Mutations in an antibody Fv modeled against 5-carboxymethyl-2-hydroxymuconate isomerase

The target, from Rhodobacterales, has this sequence: MPHIVIEHSKGLENSHDLQALCDRLWDVFAAHASIKGPETVRVRTIATTASRIGVEPQTFAHATLLLLPGRDEATRGDLAKITLAALEEALPDVGSLTVRLSDLNPPYLKRML

The starting Fv has these heavy and light chains: VH: EVQLVESGGGLIQPGGSLRLSCAASGLEVSLWFMHWVRQAPGKGLEWVSVLLGEDNIYYADSVKGRFTISRNNSKNTLYLQMNSLRAEDTAIYYCARDFARTLPSWGQGTLVTVSS VL: DIQMTQSPSSVSASVGDRVTITCRASQGISNYLAWYQQKPGKAPQLLIYAASKLHSGVPPRFSGSGSGTDFTLTITSLQPEDFASYYCQQMYSYEDVTFGGGTKVEIK

Predicted complex (target, then binder):
């Protein structure tokens, strides 16, 4: 039940194709062997209203990979690397790109149409 | 800077086998969906195969059962094993990197000629 | 397989002309349509993705439109470097990737 949430500095949505980034990440996660039920993959971006970071330029994107627990460290690392690579391709001029995983701890409920 | 360099093409008789290589630099092939696309002389582009992951591979119907896409991550190289070659397999073979269902990076191609 | 019908197969044009190339898919492909330019002896280069979005570095005289089944590539003022072959490509599914037959744009 992956959720990929990309928080980013204000303005990236005007200068970069964030929809292409979401489409790439959806395809990557949906095709990954560790993902059951590819129809459950969800990707989104969230523009922040204010930010400050420690590098120039003052732009960032931070992806949180919300996954059900149980994957080993090699698999988690692979998903993080793939995600960072997609961020680098879509956002080559952004000052800070970061990826982390976070577990979707039970209870996790869903309804699909 | 992304570079893809194909090699292994040449002249071969029908029924023969060749293995094409695509050496990558500026990207890790393990992190990207990778395609093979071919072009017969004077003709259009024809998709051949995509590697999405080790257990997630698709082939065009025209090559299914004869061609095998694979990679070696430690050598950063994509492969196309071509068996039971036919005259209609004569083409320039390109490797290409996928991004969001498009092919923004291509190699320069390697020529395969299948003829008696 | 989703068939891509591209027309015309060739067009003769002069510098400054407007050139229009069409592709029709045999079934709906949403906006999963790309356009490529290929010069003789060279690999294809991506021009347009998602039916209408310009790839980085592509001049604004190129534009794409359409969705579903009918798609168009337009060059609004043909330049000498634009004499090339053009291909559409659908990738609605990774199981079935197909290109149009190509359009050769030649100097008149």
């Amino acid at each position: 039940m992956p959720h990929i949430v990309i928080e980013h500095s204000k303005g990236l949505e005007n200068s970069h194709d964030l929809q292409a980034l979401c489409d790439r990440l959806w395809d990557v996660f949906a095709a990954h062997a560790s993902i059951k039920g590819p129809e459950t993959v969800r990707v989104r971006t969230i523009a922040t209203t204010a930010s400050r970071i420690g590098v120039e330029p003052q732009t960032f994107a931070h992806a949180t990979l919300l996954l059900l627990p149980g994957r080993d460290e090699a698999t988690r690392g692979d998903l993080a690397k793939i995600t960072l690579a997609a961020l680098e391709e879509a956002l080559p001029d952004v000052g800070s790109l970061t990826v982390r995983l976070s577990d979707l701890n039970p209870p996790y409920l869903k309804r699909m149409l | 800077e992304v570079q893809l360099v194909e090699s292994g093409g040449g002249l071969i008789q029908p029924g023969g086998s060749l293995r094409l290589s695509c050496a990558a630099s500026g990207l890790e092939v393990s992190l990207w969906f990778m395609h093979w696309v071919r072009q017969a002389p004077g003709k259009g582009l024809e998709w051949v195969s995509v590697l999405l992951g080790e257990d997630n591979i698709y082939y065009a119907d025209s090559v299914k059962g004869r061609f095998t896409i694979s990679r070696n991550n430690s050598k950063n190289t994509l492969y196309l094993q071509m068996n039971s070659l036919r005259a209609e397999d004569t083409a320039i073979y390109y490797c290409a990197r996928d991004f969001a269902r498009t092919l923004p990076s291509w190699g320069q191609g390697t020529l395969v000629t299948v003829s008696s | 397989d989703i068939q891509m019908t591209q027309s015309p197969s060739s067009v003769s044009a002069s510098v400054g002309d407007r050139v229009t190339i069409t592709c029709r898919a045999s079934q709906g492909i949403s906006n999963y349509l790309a356009w490529y330019q290929q010069k003789p002896g060279k690999a294809p280069q991506l021009l347009i993705y998602a039916a209408s979005k310009l790839h980085s570095g592509v001049p604004p005289r190129f534009s794409g439109s359409g969705s579903g089944t009918d798609f168009t590539l337009t060059i609004t003022s043909l330049q000498p470097e634009d004499f090339a072959s053009y291909y559409c490509q659908q990738m609605y599914s990774y199981e079935d990737v197909t290109f149009g037959g190509g359009t050769k744009v030649e100097i008149k």

The site is largely helical. Target Ala20, Arg24, Asp27, Val28 and Ala31 run along one helix, flanked by Asp17, His32 and Ala33 in loops, while Lys81, Ile82, Ala85 and Glu89 lie along another. Numbering is sequential within each chain, without an antibody numbering scheme. All structures and mutational effects are inferred from computation rather than measured. Each mutant is compared with the parent, meaning the best design up to that point.

When heavy-chain L31Q and R97K are modeled together, the complex is strongly destabilized. In the parent, Leu31 of CDR-H1 rests against target Lys81, Ile82 and Ala85 and forms a backbone hydrogen bond to Arg24, while Arg97 of CDR-H3 forms a salt bridge with Glu89. The mutant cannot be placed reliably, so the responsible mutation is unclear.

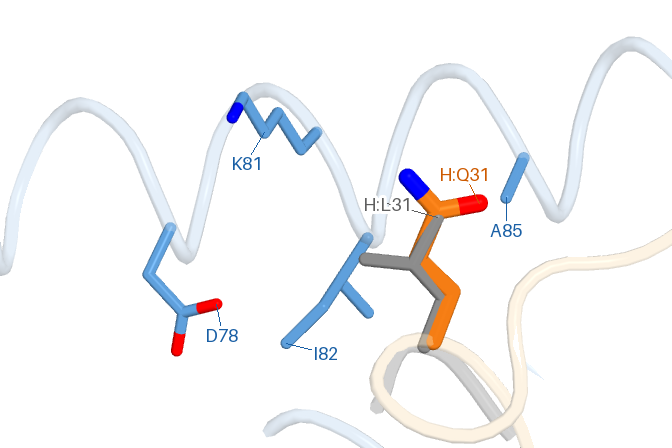
Heavy-chain L31Q near target Lys81, Ile82 and Ala85, with the old side chain gray, the new one orange and target residues blue. These views use one predicted model apiece and draw its polar contacts as dashes; the text counts only contacts that most of the models share.

Predicted binding after heavy-chain L52F is greatly reduced. Leu52 of CDR-H2 touches target Ala31. The mutant has no dependable binding geometry, though a rigid phenyl ring may simply fit poorly here.

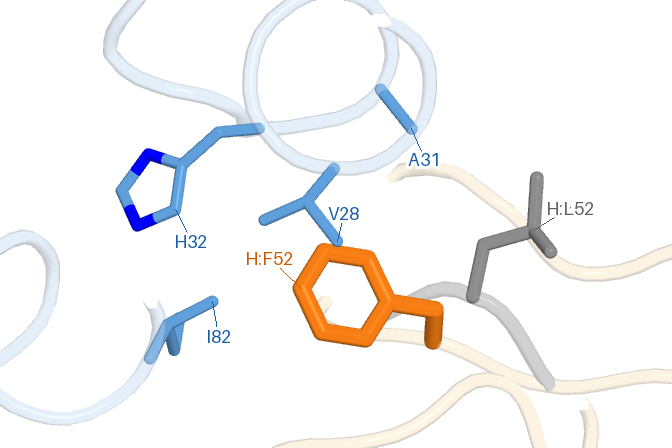
Heavy-chain L52F, laid onto the parent's pose, near target Val28, Ala31, His32 and Ile82.

If heavy-chain P104K is introduced, the prediction is a large improvement in binding. Pro104 of CDR-H3 makes no lasting target contact, whereas lysine lies against Glu89 and forms a salt bridge with it. This acid already pairs with heavy-chain Arg97 and apparently welcomes further positive charge, although removing proline may also relax the loop. The mutant becomes the parent.

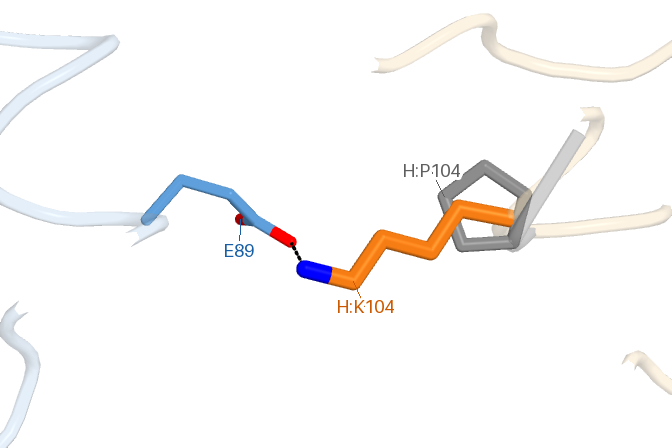
Heavy-chain P104K beside target Glu89.

Given heavy-chain G53F and light-chain Y94F, improved binding is expected. Gly53 of CDR-H2 offers the target no consistent contact, but phenylalanine reaches Ala31, His32 and Ile82, while heavy-chain Phe33 lets go of Ala31. Light-chain residue 94, in CDR-L3, touches target Asp27 with or without its hydroxyl. Covering a largely nonpolar patch is a plausible source of the gain, but the mutations are not separated. Both are carried forward.

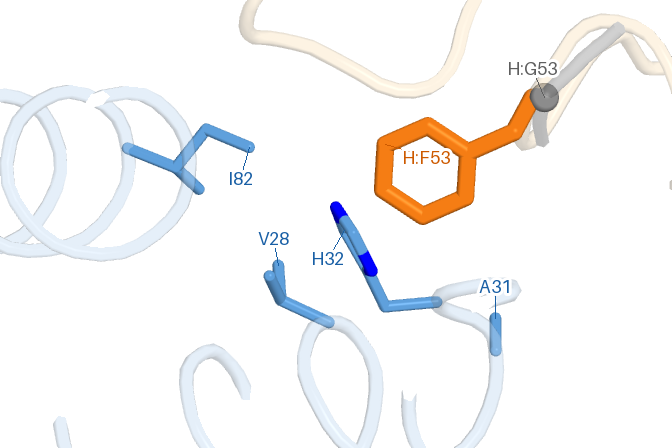
Heavy-chain G53F near target Val28, Ala31, His32 and Ile82.

Heavy-chain F99M is predicted to bind much more loosely than the parent. Phe99 of CDR-H3 spans the two helices, contacting target Ala20, Arg24 and Glu89. Methionine misses Ala20, and neighboring heavy-chain Ala100 loses Arg24. Heavy-chain Phe33 and Phe53 pick up Ala31 and Val28, respectively, without compensating. A flat ring probably fills this space better than a flexible chain.

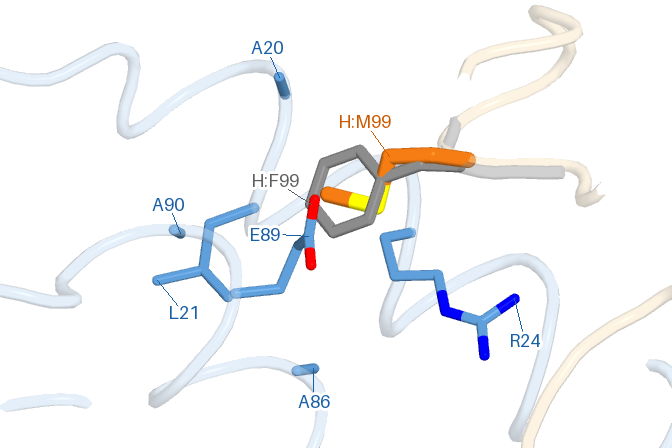
Heavy-chain F99M among target Ala20, Leu21, Arg24, Ala86, Glu89 and Ala90.

Relative to the parent, heavy-chain F53I is predicted to bind worse. Isoleucine keeps target His32 and Ile82 but trades Ala31 for Val28. Heavy-chain Glu54 now touches His32 and comes near the like-charged target Asp78, and heavy-chain Arg101 fits less closely against Asp27. Hydrophobicity alone seems insufficient at position 53.

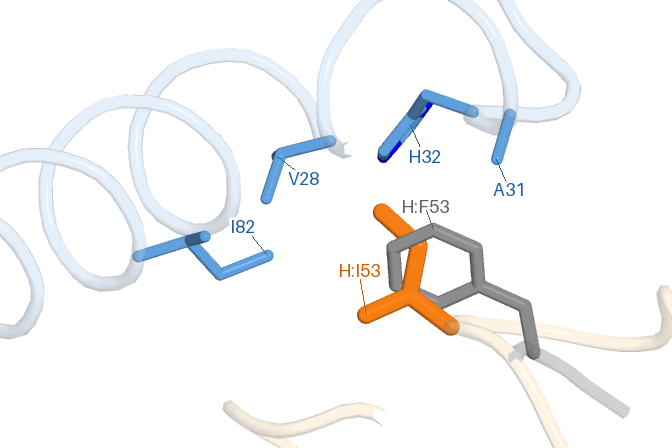
Heavy-chain F53I near target Val28, Ala31, His32 and Ile82.

When heavy-chain K104V and light-chain F94S are modeled, the complex is greatly destabilized. Valine cannot reproduce the salt bridge to target Glu89, and serine lacks the ring that meets Asp27. Either could matter, but the mutant's position is too uncertain to assign new contacts.

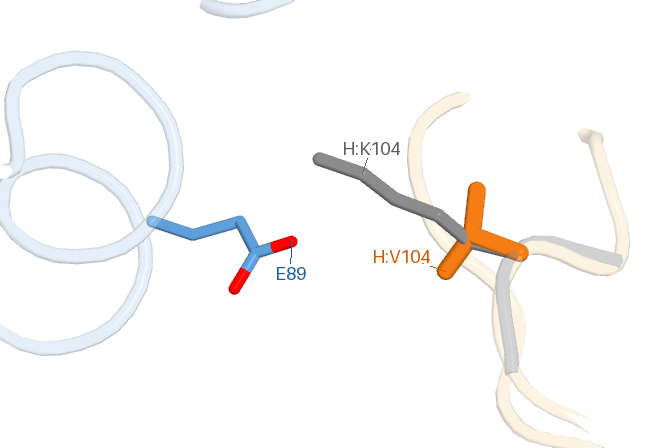
Heavy-chain K104V beside target Glu89.

Computed binding after heavy-chain L31K and R97K is sharply reduced. Lys97 preserves the salt bridge to target Glu89. Lys31 keeps the backbone hydrogen bond to Arg24 but gives up leucine's contacts with Lys81, Ile82 and Ala85, and a salt bridge between heavy-chain Glu28 and target Lys81 disappears. The contacts point toward position 31, where a positive charge near Lys81 seems unsuitable, though R97K may contribute.

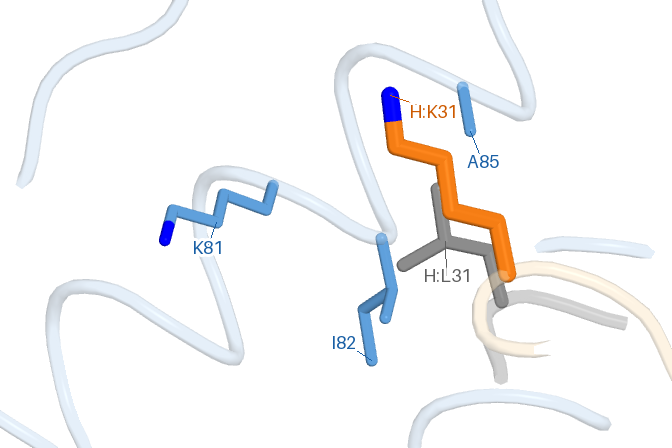
Heavy-chain L31K near target Lys81, Ile82 and Ala85.

With heavy-chain F53L and K104N, the forecast is impaired binding. Leu53 retains target Ile82 but loses Ala31 and His32, and Asn104 offers Glu89 a hydrogen bond in place of close contact and a salt bridge. Both changes could plausibly cost something.

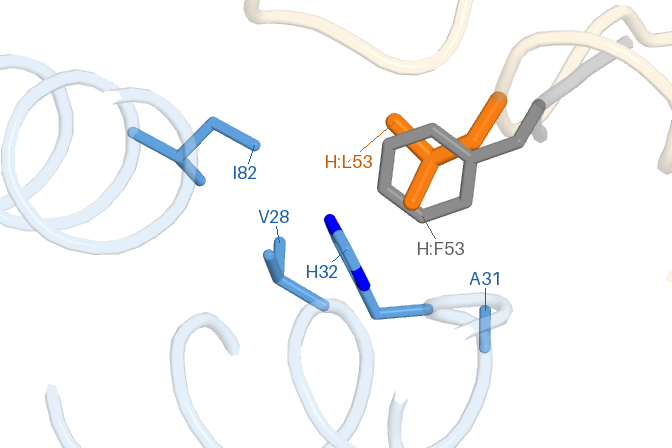
Heavy-chain F53L near target Val28, Ala31, His32 and Ile82.

Given heavy-chain R101K and light-chain K53H, expected binding is essentially unaltered. In CDR-H3, Lys101 reproduces arginine's contact and salt bridge with target Asp27. In CDR-L2, His53 only grazes Asp17, with which lysine formed a salt bridge. Heavy-chain Ala100 gains target Asp23, while heavy-chain Asp98 approaches the like-charged Asp27. The Asp17 salt bridge appears dispensable in this combination, and the parent is retained.

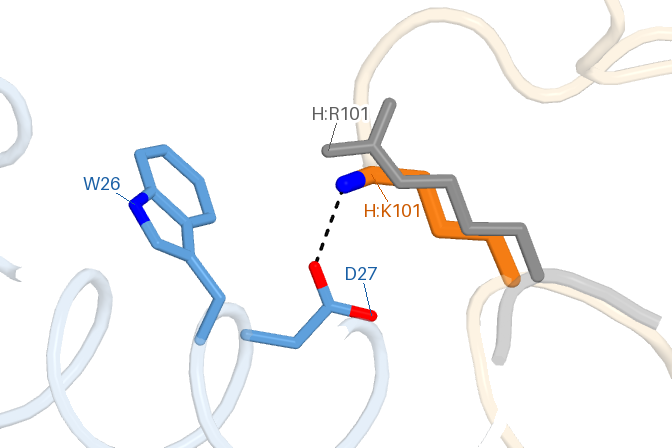
Heavy-chain R101K near target Trp26 and Asp27.

Heavy-chain L31N with F53V is predicted to bind far more loosely. Asn31 keeps target Ala85 and the backbone bond to Arg24, but exchanges its snug fit against Lys81 for a hydrogen bond and leaves Ile82. Val53 still reaches Ala31 and His32, yet it too leaves Ile82, and light-chain Lys53 loosens against Asp17. Uncovering the hydrophobic Ile82 from both sides may explain the loss.

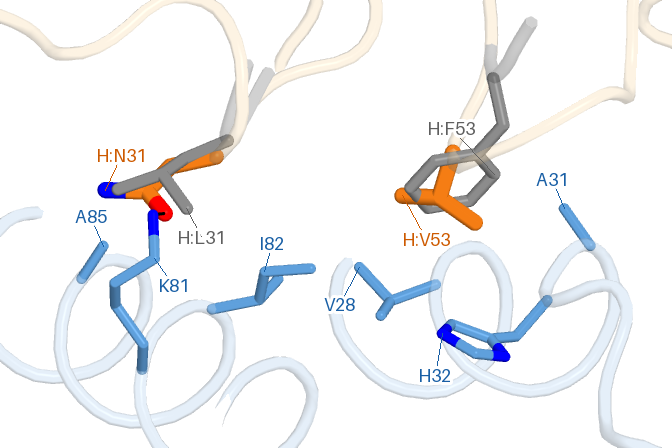
Heavy-chain L31N and F53V near target Val28, Ala31, His32, Lys81, Ile82 and Ala85.

Relative to the parent, heavy-chain D98E with light-chain S93P is predicted to bind better. Neither original residue has a persistent target contact, nor does Pro93, and Glu98 sits near target Asp27, a nominally repulsive arrangement. The contacts do not explain the gain, though an effect on the shape of CDR-H3 or CDR-L3 is possible. Both mutations enter the parent.

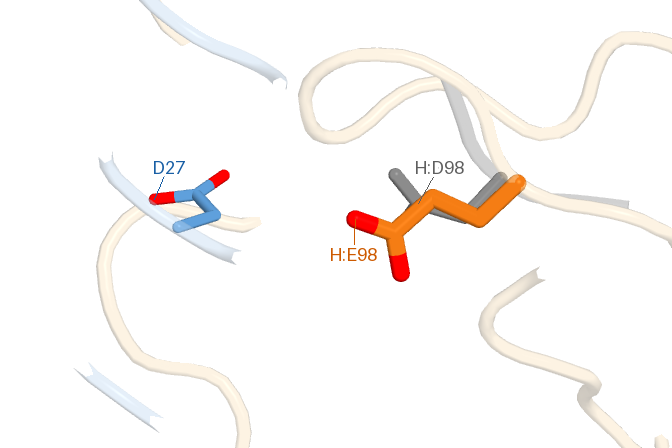
Heavy-chain D98E near target Asp27.

When heavy-chain L52F and D55F are modeled, the complex is strongly destabilized. In the parent, these CDR-H2 residues merely brush target Ala31 and Ala33, respectively. Phe52 now contacts Val28 and Ala31, and Phe55 contacts His32 and Ala33. The added contacts do not account for the decline, but it agrees with the result for L52F alone and may reflect crowding of the loop.

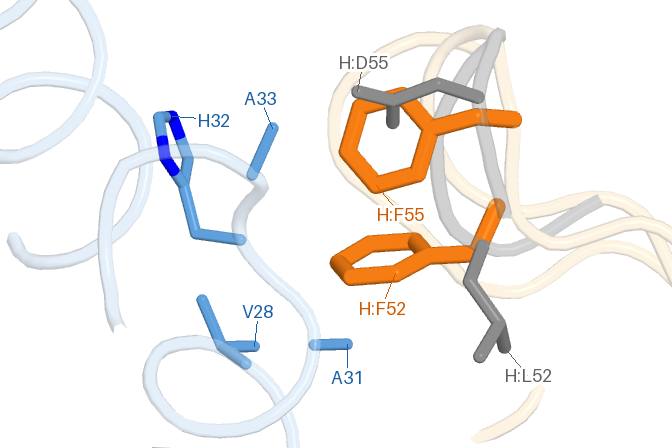
Heavy-chain L52F and D55F near target Val28, Ala31, His32 and Ala33.

Predicted binding after heavy-chain L31Y and K104Q is about the same. Tyr31 reproduces leucine's contacts with target Lys81, Ile82 and Ala85 and its backbone bond to Arg24, suggesting that a ring can serve here. Gln104 scarcely reaches Glu89, and heavy-chain Glu28 loses its salt bridge to Lys81. Either tyrosine offsets these losses, or the salt bridge from Lys104 matters less than P104K suggested. The parent stays.

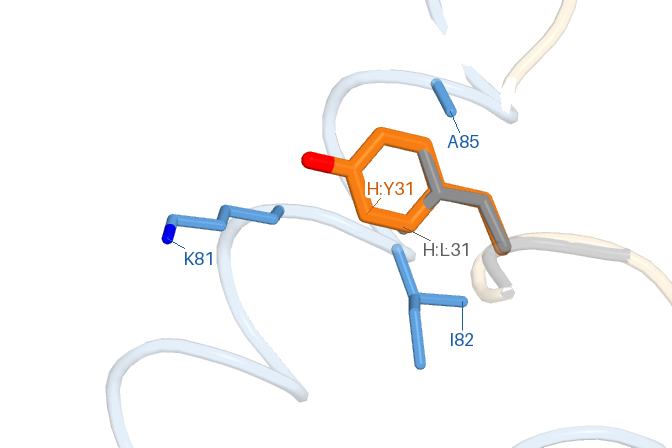
Heavy-chain L31Y near target Lys81, Ile82 and Ala85.

If heavy-chain D55W is introduced, the prediction is impaired binding. Tryptophan lies against target His32 and Ala33, where aspartate only skimmed Ala33, but heavy-chain Lys104 sits less closely against Glu89. Bulk at this edge may shift the Fv at the expense of contacts elsewhere.

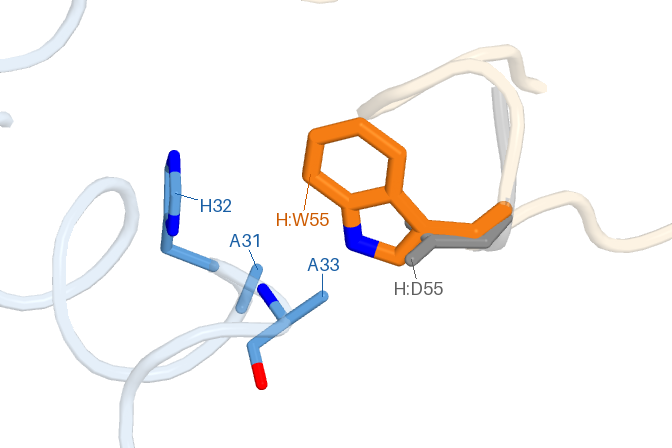
Heavy-chain D55W near target Ala31, His32 and Ala33.

Given heavy-chain F53W and R97V, greatly diminished binding is expected. Phe53 contacts target Ala31 and His32 in the current parent. Tryptophan adds Val28, Ile82 and a hydrogen bond to the Val28 backbone. Val97, however, loses the salt bridge to Glu89, and heavy-chain Glu28 no longer pairs with Lys81. Removing arginine is the likelier cause, although the larger ring is not tested alone.

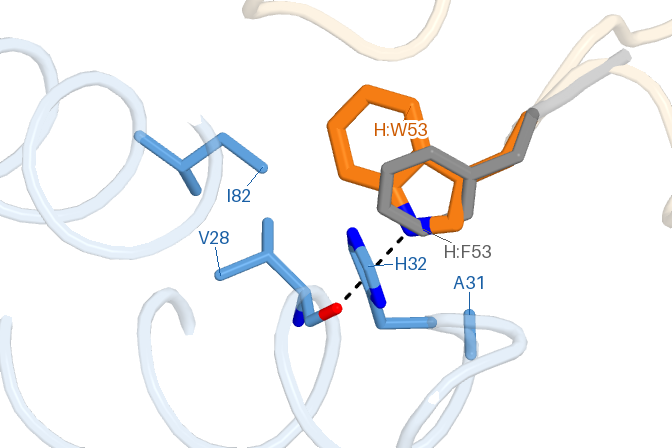
Heavy-chain F53W near target Val28, Ala31, His32 and Ile82.

Heavy-chain L31D with F53Y is predicted to bind much more loosely than the parent. Aspartate puts a short, charged group where leucine covered target Ile82 and Ala85, and tyrosine adds a hydroxyl to the ring beside Ala31 and His32. No trustworthy arrangement emerges, so the cause remains unresolved.

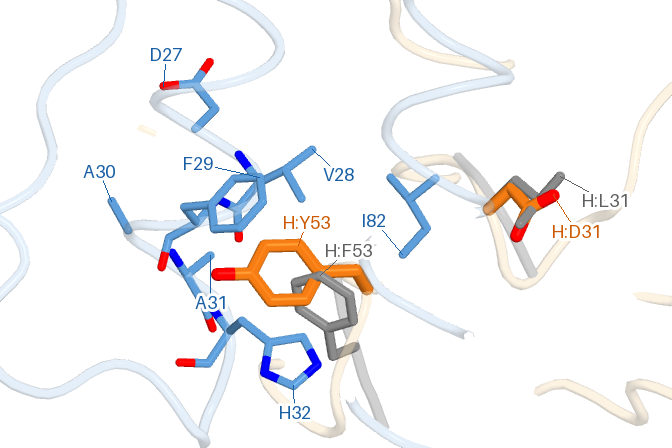
Heavy-chain F53Y and L31D, laid onto the parent's pose, near target Asp27, Val28, Ala31, His32 and Ile82.

The best design overall carries heavy-chain G53F, D98E and P104K with light-chain S93P and Y94F. It has a confidently modeled interface and is predicted to bind far better than the starting Fv.

Its sequence is: VH: EVQLVESGGGLIQPGGSLRLSCAASGLEVSLWFMHWVRQAPGKGLEWVSVLLFEDNIYYADSVKGRFTISRNNSKNTLYLQMNSLRAEDTAIYYCAREFARTLKSWGQGTLVTVSS VL: DIQMTQSPSSVSASVGDRVTITCRASQGISNYLAWYQQKPGKAPQLLIYAASKLHSGVPPRFSGSGSGTDFTLTITSLQPEDFASYYCQQMYPFEDVTFGGGTKVEIK

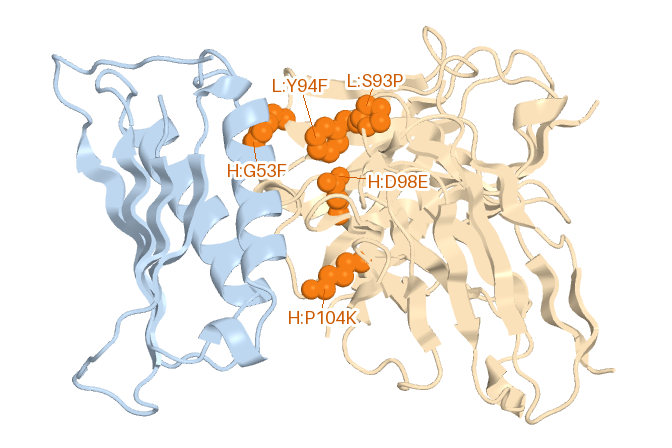
The final complex, with the target pale blue, the Fv pale orange and side chains that differ from the start as orange spheres.

The predictions favor nonpolar coverage of the two helices, supported by positive charges facing the target's acids. The clearest preferences are heavy-chain Phe99 over methionine between target Ala20, Arg24 and Glu89, and heavy-chain Phe53 over isoleucine at Ala31 and His32. Paired mutations suggest leucine or tyrosine at heavy-chain position 31, covering Lys81, Ile82 and Ala85. Heavy-chain Trp32, Phe33 and Asn56 and light-chain Tyr49 also support the interface but are untested.

Target Glu89 appears best served by heavy-chain Arg97 and Lys104, although glutamine at 104 is tolerated alongside Tyr31. Target Asp27 accepts arginine or lysine at heavy-chain position 101, with a light-chain ring at 94 beside it. Heavy-chain Glu98 and light-chain Pro93 are favored as a pair, for reasons unknown. The predictions discourage large rings at heavy-chain positions 52 and 55 and, less certainly, charged or amide side chains at 31 and replacement of Arg97.